# Side-chain substitutions in a minibinder for PTS fructose transporter subunit IIA

The target is bacterial PTS fructose transporter subunit IIA.

Target sequence: MKIMDFLNKKAVIANLRSTDKEGVIKELVESLVKAAEIKNREEMMKAILAREALGSTGIGQGIGIPHAKSPNVKELVAAFGLSQKGVNFDSLDGEAVYIFFLLIAPEESAGPHLKALARISRMLKDKYFREQLKKSKDEREILRIIQEEDAKEALR

Starting binder: SEEEEKIVRRIVYTVGAYFYGGEEVLKDKRVRDVLDKMAKVIVYTVDEKKLEELFDEYLRLVKELQ

Predicted starting complex, target first:
Amino acid sequence: MKIMDFLNKKAVIANLRSTDKEGVIKELVESLVKAAEIKNREEMMKAILAREALGSTGIGQGIGIPHAKSPNVKELVAAFGLSQKGVNFDSLDGEAVYIFFLLIAPEESAGPHLKALARISRMLKDKYFREQLKKSKDEREILRIIQEEDAKEALR
Amino acid sequence: SEEEEKIVRRIVYTVGAYFYGGEEVLKDKRVRDVLDKMAKVIVYTVDEKKLEELFDEYLRLVKELQ
């Protein structure tokens, strides 16, 4: 499975404007609405914020992975965003978050979602890829970096 | 590396457990052990078959705890 299989090109934001948790999540959700990946903005916002209330999805090292389950998606969908200034996201390491992967999964568990999470994890664990992403100035550059990760053979 | 393992473990615990079992299952050591193994496979190998085997074990444990 490739990251571009579930990341819509139109749901990539190079310069997130918001500096707080709710605002960033709203921008990412809006990008999915504009890309026609989801229809009900407010229902999706509520689901993601309900998940955030259980504990922050700012996992450290500048990474945030806001997420929810929804009966209204047939398969995993994602949005991506970068903040140049950093966002106070209540991250586990107390630092700002710059790299956001928003994930919406169907209610039903599936093996393909694990493969997607594994691909995202492999990209984000790499400090050099995180630095390349953070230096990106537009959506085209972000997509190029992600597509480079997708070009690597994952199967052996 | 240990740093890479820590990042991947946090992603798997934060996102993976929520998608497939809820945070309550993380109280079980067997569940945490399987998730730790999944993180290591992600970091050190590209063995999707092994990862699927660990995921099946995870799902089995989640069903047992429910």

All structures and changes in binding here are computed, not measured.

## E23L

Does E23L favour or disfavour binding?

Prediction: It favours binding, and this candidate becomes the current lead. In binder helix 2, glutamate's salt bridge to target R51 gives way to leucine resting against target L54. A compact nonpolar contact may suit this spot better than a charge pair.

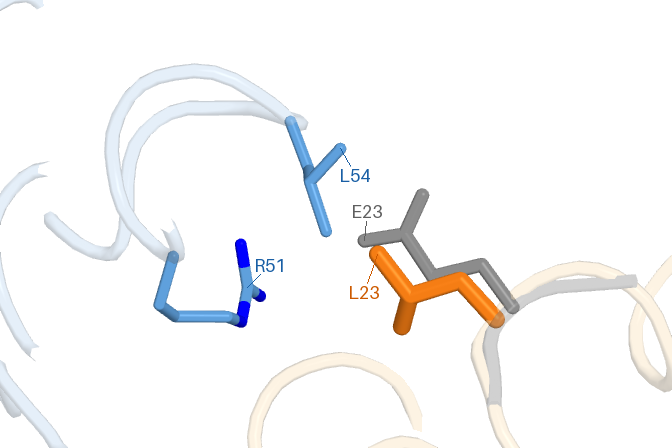
E23L beside target R51 and L54, with the old side chain gray, the new one orange and target residues blue. These views use one predicted model apiece and draw its polar contacts as dashes; the text counts only contacts that most of the models share.

## I7L and T14H

Is binding increased, decreased or unchanged by I7L with T14H?

Prediction: Essentially unchanged, so neither is kept. In helix 1, leucine 7 retains target Q61 and exchanges K125 for I59 and I63. Histidine 14 trades target T57 and I59 for L92, while its backbone hydrogen bonds persist.

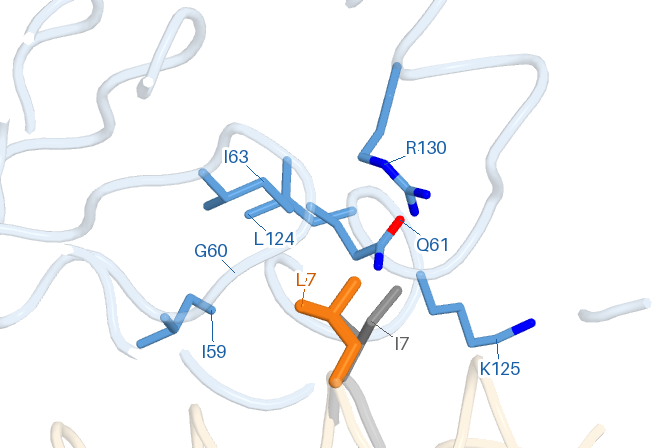
I7L among target I59, Q61, I63 and K125.

## G16D and Y18E

Is binding impaired by G16D with Y18E?

Prediction: Yes, and the lead stands. Glutamate 18 forms a salt bridge with target R51 but loses tyrosine's contact with H67. Aspartate 16 brings a charge against nonpolar target L117. Either change could be responsible.

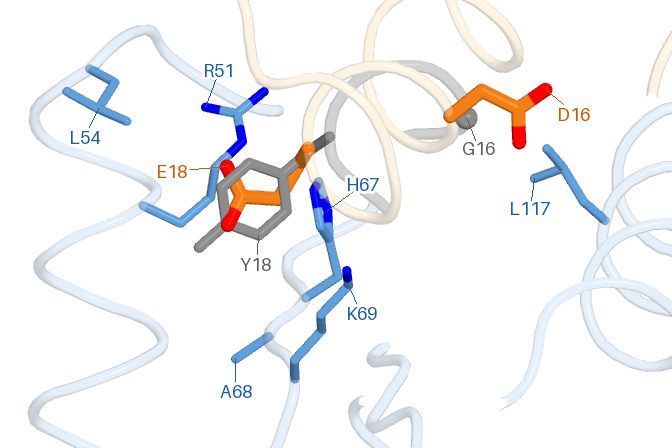
G16D and Y18E near target R51, H67 and L117.

## Y18H

Does Y18H raise binding?

Prediction: It doesn't; binding is about flat, and tyrosine stays. Both rings lie against target R51 and H67, suggesting that a smaller aromatic side chain can do the same job.

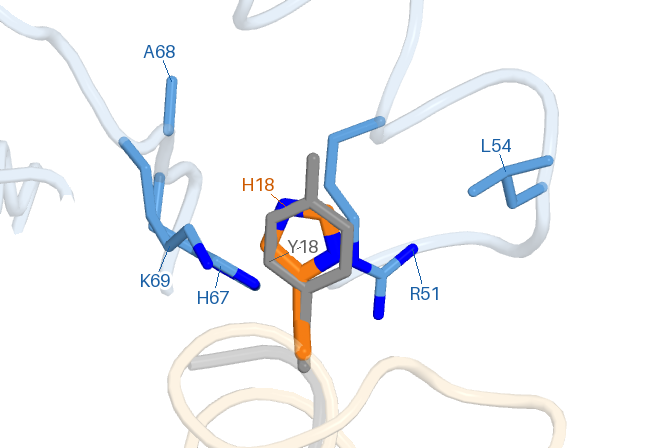
Y18H beside target R51 and H67.

## F19Y and Y20R

Do F19Y and Y20R together favour or disfavour binding?

Prediction: They do neither, leaving the lead in place. Tyrosine 19 adds hydrogen bonds to the target backbone at A68 and L103. Arginine 20 gives up target S109, H113 and L114 and only grazes A110. A gain may be cancelling a loss.

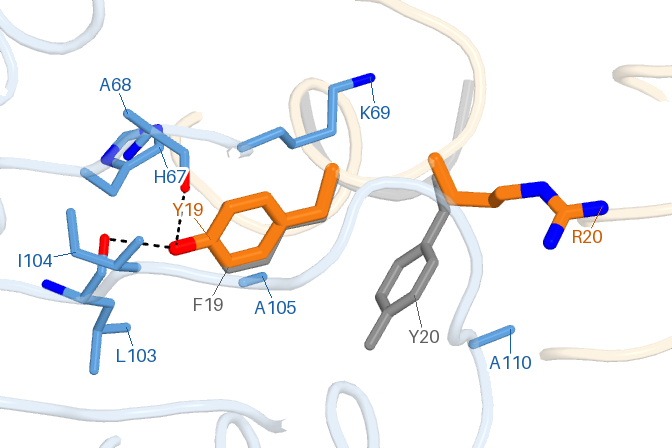
F19Y and Y20R near target H67, A68, L103 and A110.

## E4D

Does E4D leave binding increased, decreased or unchanged?

Prediction: About unchanged, so glutamate remains. The shorter aspartate still forms the salt bridge from helix 1 to target K125, so side-chain length seems to matter little between these acids.

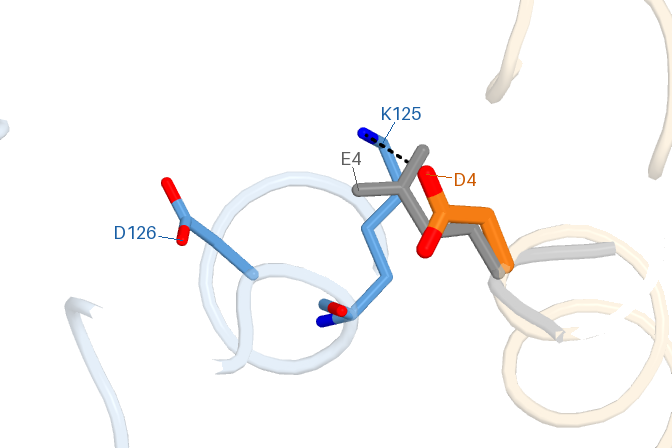
E4D beside target K125 and D126.

## I7E

Is binding impaired by I7E?

Prediction: Yes, severely, and the candidate is dropped. Isoleucine sits against target Q61 and K125; glutamate keeps Q61, loses K125 and pairs with R130. The new salt bridge apparently cannot repay the loss of nonpolar packing.

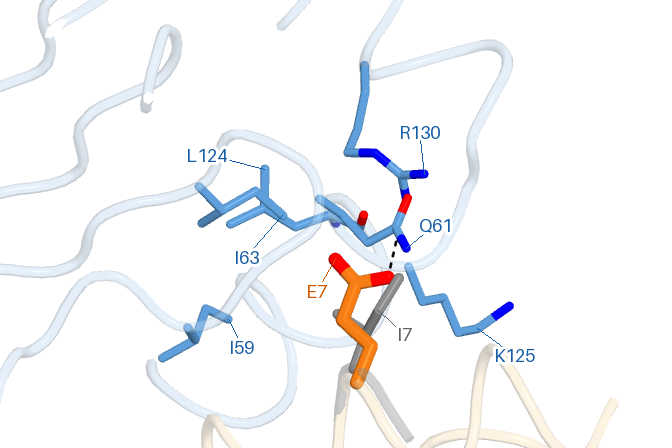
I7E among target Q61, K125 and R130.

## E3K and V43I

Does E3K with V43I raise binding?

Prediction: It doesn't; it lowers it, and neither is kept. Lysine 3 loses glutamate's faint contact with target Q61, while position 43 in helix 3 meets target K125 either way. Charge repulsion or extra bulk could be at fault, but the contacts do not settle it.

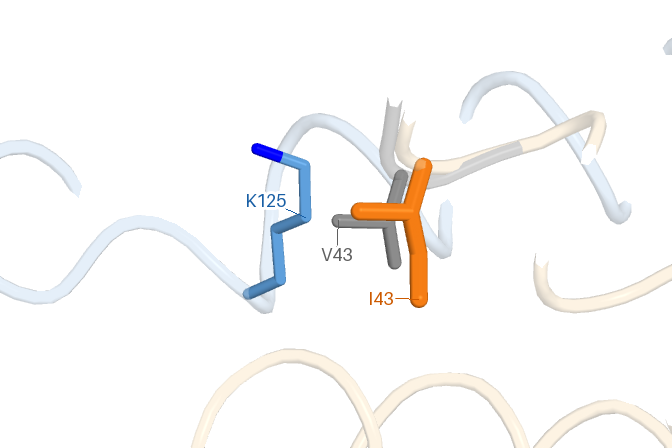
V43I beside target K125.

## K6M and E52M

Do K6M and E52M together favour or disfavour binding?

Prediction: They favour it, and both join the current lead. Methionine 6 brushes target Q61, where lysine has no lasting contact. In helix 4, methionine 52 replaces a salt bridge to target K115 with packing against that residue. Added nonpolar contact may help, though neither substitution is tested alone.

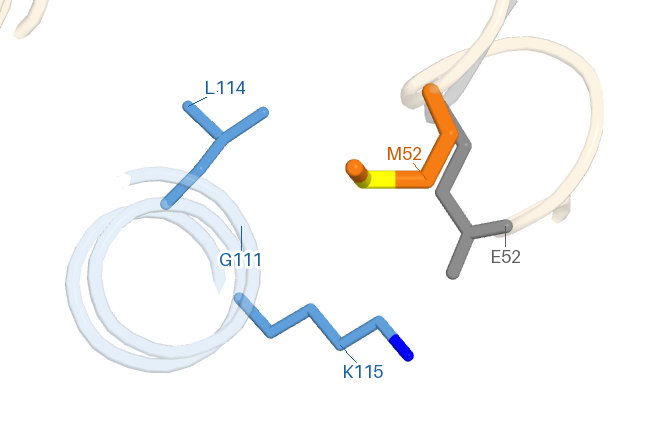
E52M near target G111, L114 and K115.

## V12L and Y20F

Is binding increased, decreased or unchanged by V12L with Y20F?

Prediction: Increased, making this the current lead. Leucine 12 just reaches target L117, unlike valine. Phenylalanine 20 sheds tyrosine's hydrogen bonds to the target backbone, keeps H113 and L114, and adds S109. Binder M52 also gains target L114. Together, the pair may improve the fit around this nonpolar patch.

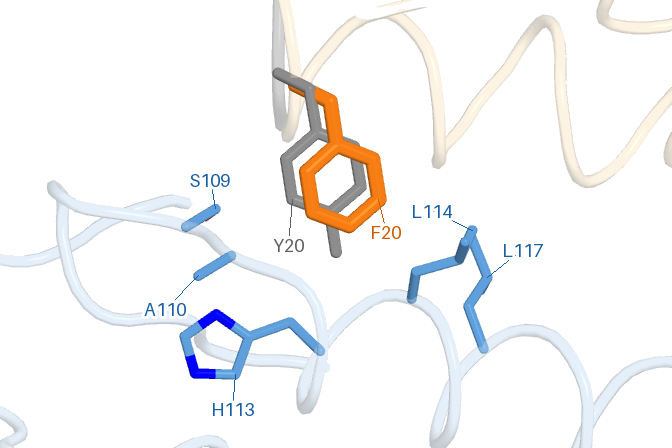
Y20F among target S109, H113 and L114.

## L23W and I42Q

Is binding impaired by L23W with I42Q?

Prediction: Yes, so the lead holds. Tryptophan 23 meets target R51 instead of L54. Glutamine 42 adds hydrogen bonds to target A118, S121 and R122, while binder V43 loses target K125. The new bonds may not offset the lost packing.

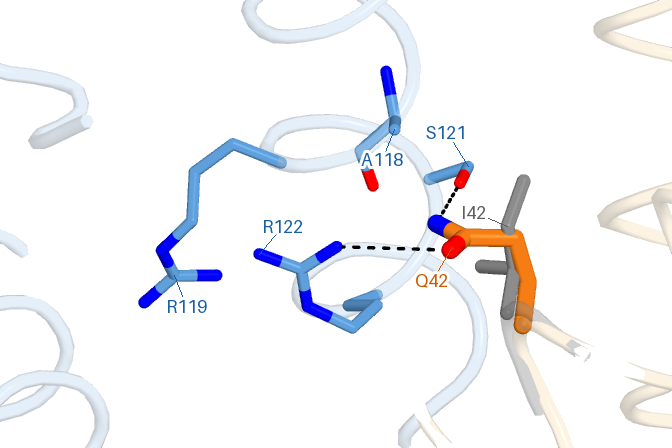
I42Q near target A118, S121 and R122.

## F55V

Does F55V raise binding?

Prediction: It doesn't; it lowers it, and phenylalanine stays. The helix 4 ring spans target G111 and L114, whereas valine reaches only L114. Binder M52 loses both of those partners too, suggesting that the ring supports its neighbour's packing.

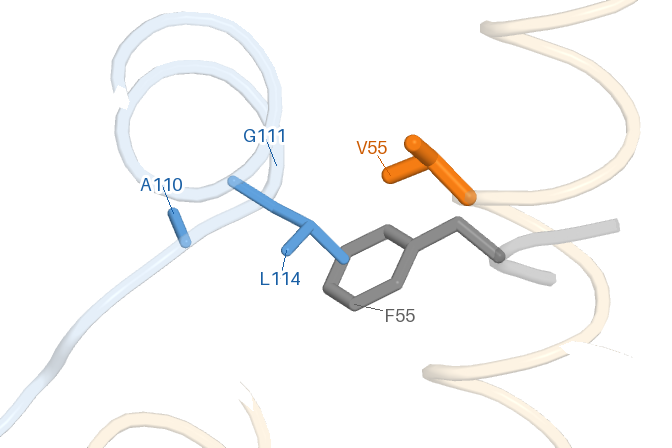
F55V beside target G111 and L114.

## E4F and L12P

Do E4F and L12P together favour or disfavour binding?

Prediction: They strongly disfavour it and are discarded. Phenylalanine 4 touches target K125 without the salt bridge, proline 12 skims target L114 instead of L117, and the binder shifts position. Proline may distort helix 1, although its effect is not isolated.

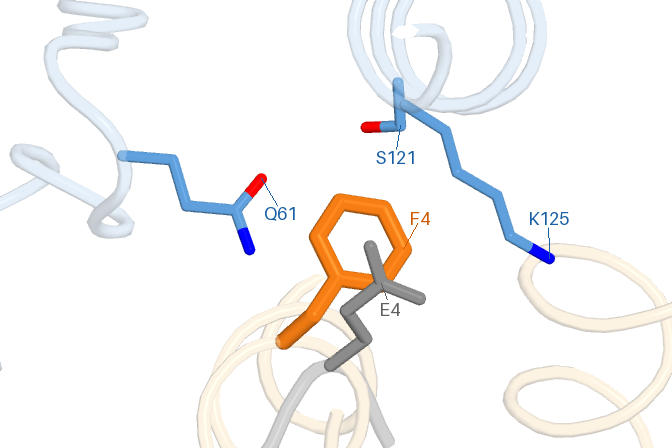
E4F near target Q61, S121 and K125, with the old binder overlaid on the new pose.

## I7Q and Y18W

Is binding increased, decreased or unchanged by I7Q with Y18W?

Prediction: Decreased, so neither carries forward. Glutamine 7 hydrogen-bonds to the backbone of target G60 but loses K125. Tryptophan 18 keeps target R51 and H67 and adds L54. Given I7E, polarity at position 7 is a plausible cause.

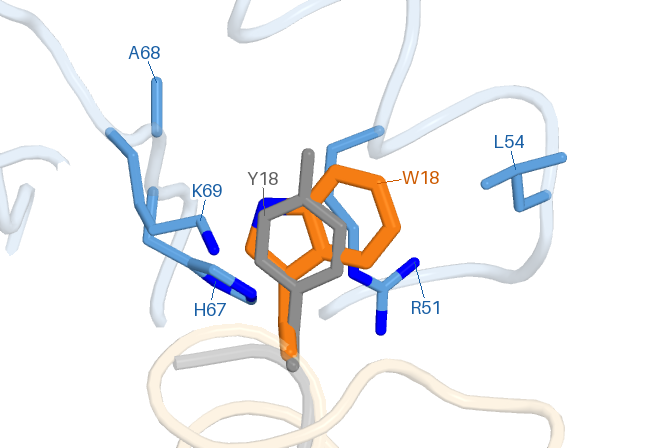
Y18W among target R51, L54 and H67.

## E3F and F20Q

Is binding impaired by E3F with F20Q?

Prediction: Yes, and the lead is retained. Position 3 swaps its salt bridge with target R130 for contact with Q61. Glutamine 20 hydrogen-bonds to the backbone of target S109 but abandons the ring's contacts with H113 and L114. Either loss could matter.

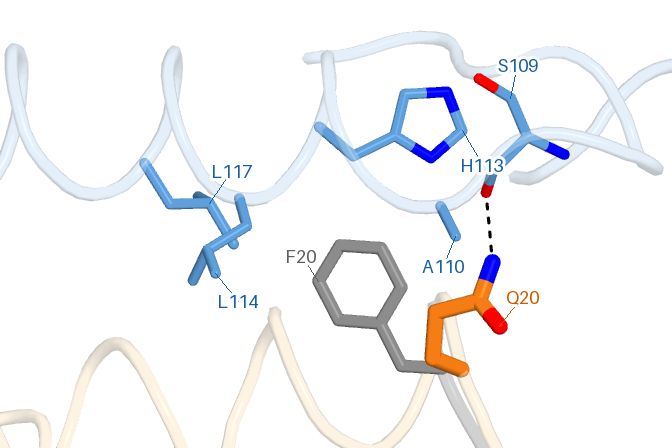
F20Q near target S109, H113 and L114.

## E4D and E48H

Does E4D with E48H raise binding?

Prediction: It doesn't; binding is roughly level, and neither is adopted. Aspartate 4 again pairs with target K125. Histidine 48 loses a salt bridge to target K115 and only brushes R122, so that bridge appears dispensable.

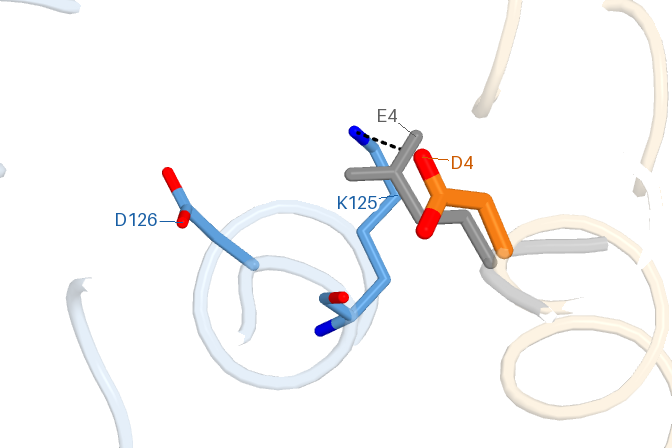
E4D next to target K125 and D126.

## E4Y and F55R

Do E4Y and F55R together favour or disfavour binding?

Prediction: They disfavour it, and the lead stays. Tyrosine 4 spreads across target S121, R122 and K125 but forfeits the salt bridge. Arginine 55 still meets target G111 and L114, placing a charge by a nonpolar surface. Both changes could carry a cost.

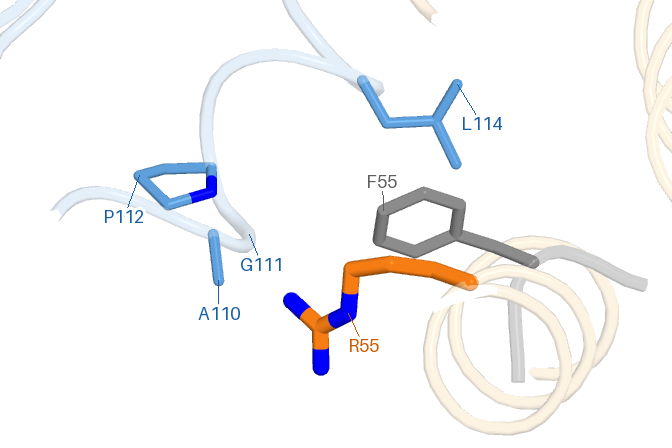
F55R beside target G111 and L114.

## T14H

Does T14H alone leave binding increased, decreased or unchanged?

Prediction: Essentially unchanged, so threonine remains. Histidine keeps target I59 and exchanges T57 for L92. The backbone hydrogen bonds with target R51 and H67 survive, which may explain the tolerance.

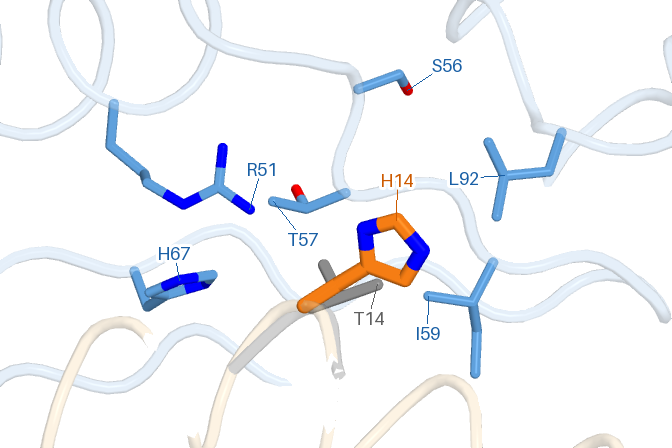
T14H among target R51, T57, I59, H67 and L92.

## Y18L and F20Y

Is binding impaired by Y18L with F20Y?

Prediction: Yes, and neither is kept. Leucine 18 still touches target R51 and H67. Tyrosine 20 keeps phenylalanine's partners and hydrogen-bonds to the backbone of target L114, a residue that binder M52 no longer reaches. These small differences do not clearly explain the decline.

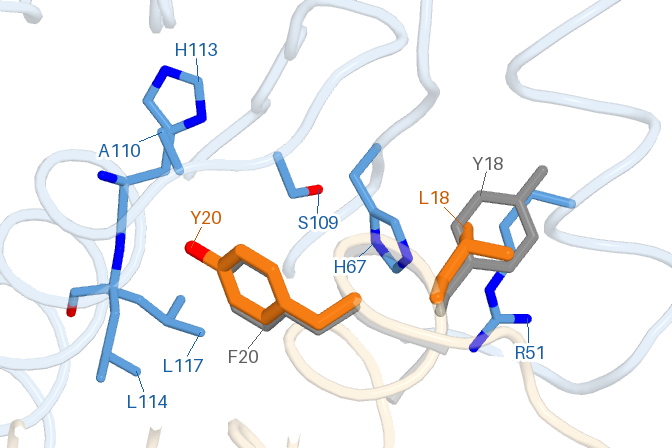
Y18L and F20Y near target R51, H67, H113 and L114.

## What the predictions favour

The best candidate combines K6M, V12L, Y20F, E23L and E52M. Its predicted binding is far better than the starting binder's, and its interface is modelled with confidence.

Final binder: SEEEEMIVRRILYTVGAYFFGGLEVLKDKRVRDVLDKMAKVIVYTVDEKKLMELFDEYLRLVKELQ

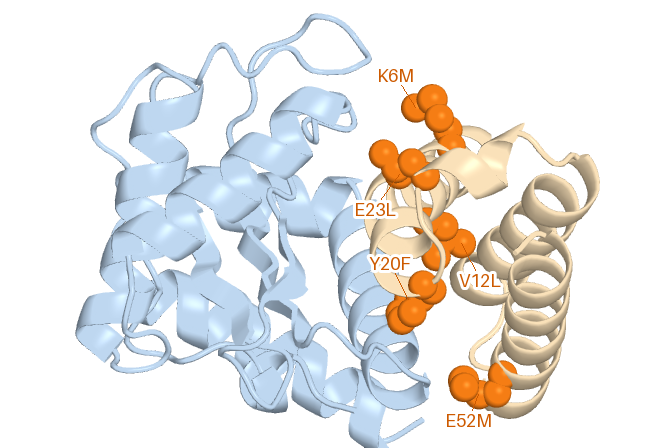
The final complex, with the target pale blue, the binder pale orange and substituted side chains as orange spheres.

Binder helix 1 carries much of the modelled interface. Its R10, I11 and V15, never varied here, cover target I59, I65 and L117. Around them, the predictions favour a nonpolar side chain at binder position 7. Less certainly, because the evidence comes largely from paired substitutions, they favour an acid at 4 facing target K125, rings at 18 and 19 beside target H67, and phenylalanine at 20 together with leucine at 12.

Elsewhere, they favour leucine at 23 against target L54, phenylalanine at 55 over target G111 and L114, and methionine at 52, tested together with methionine at 6. They argue against glutamate at 7 and valine at 55, and probably against proline within helix 1. An added salt bridge or hydrogen bond is no assurance of better predicted binding, particularly when it displaces nonpolar packing.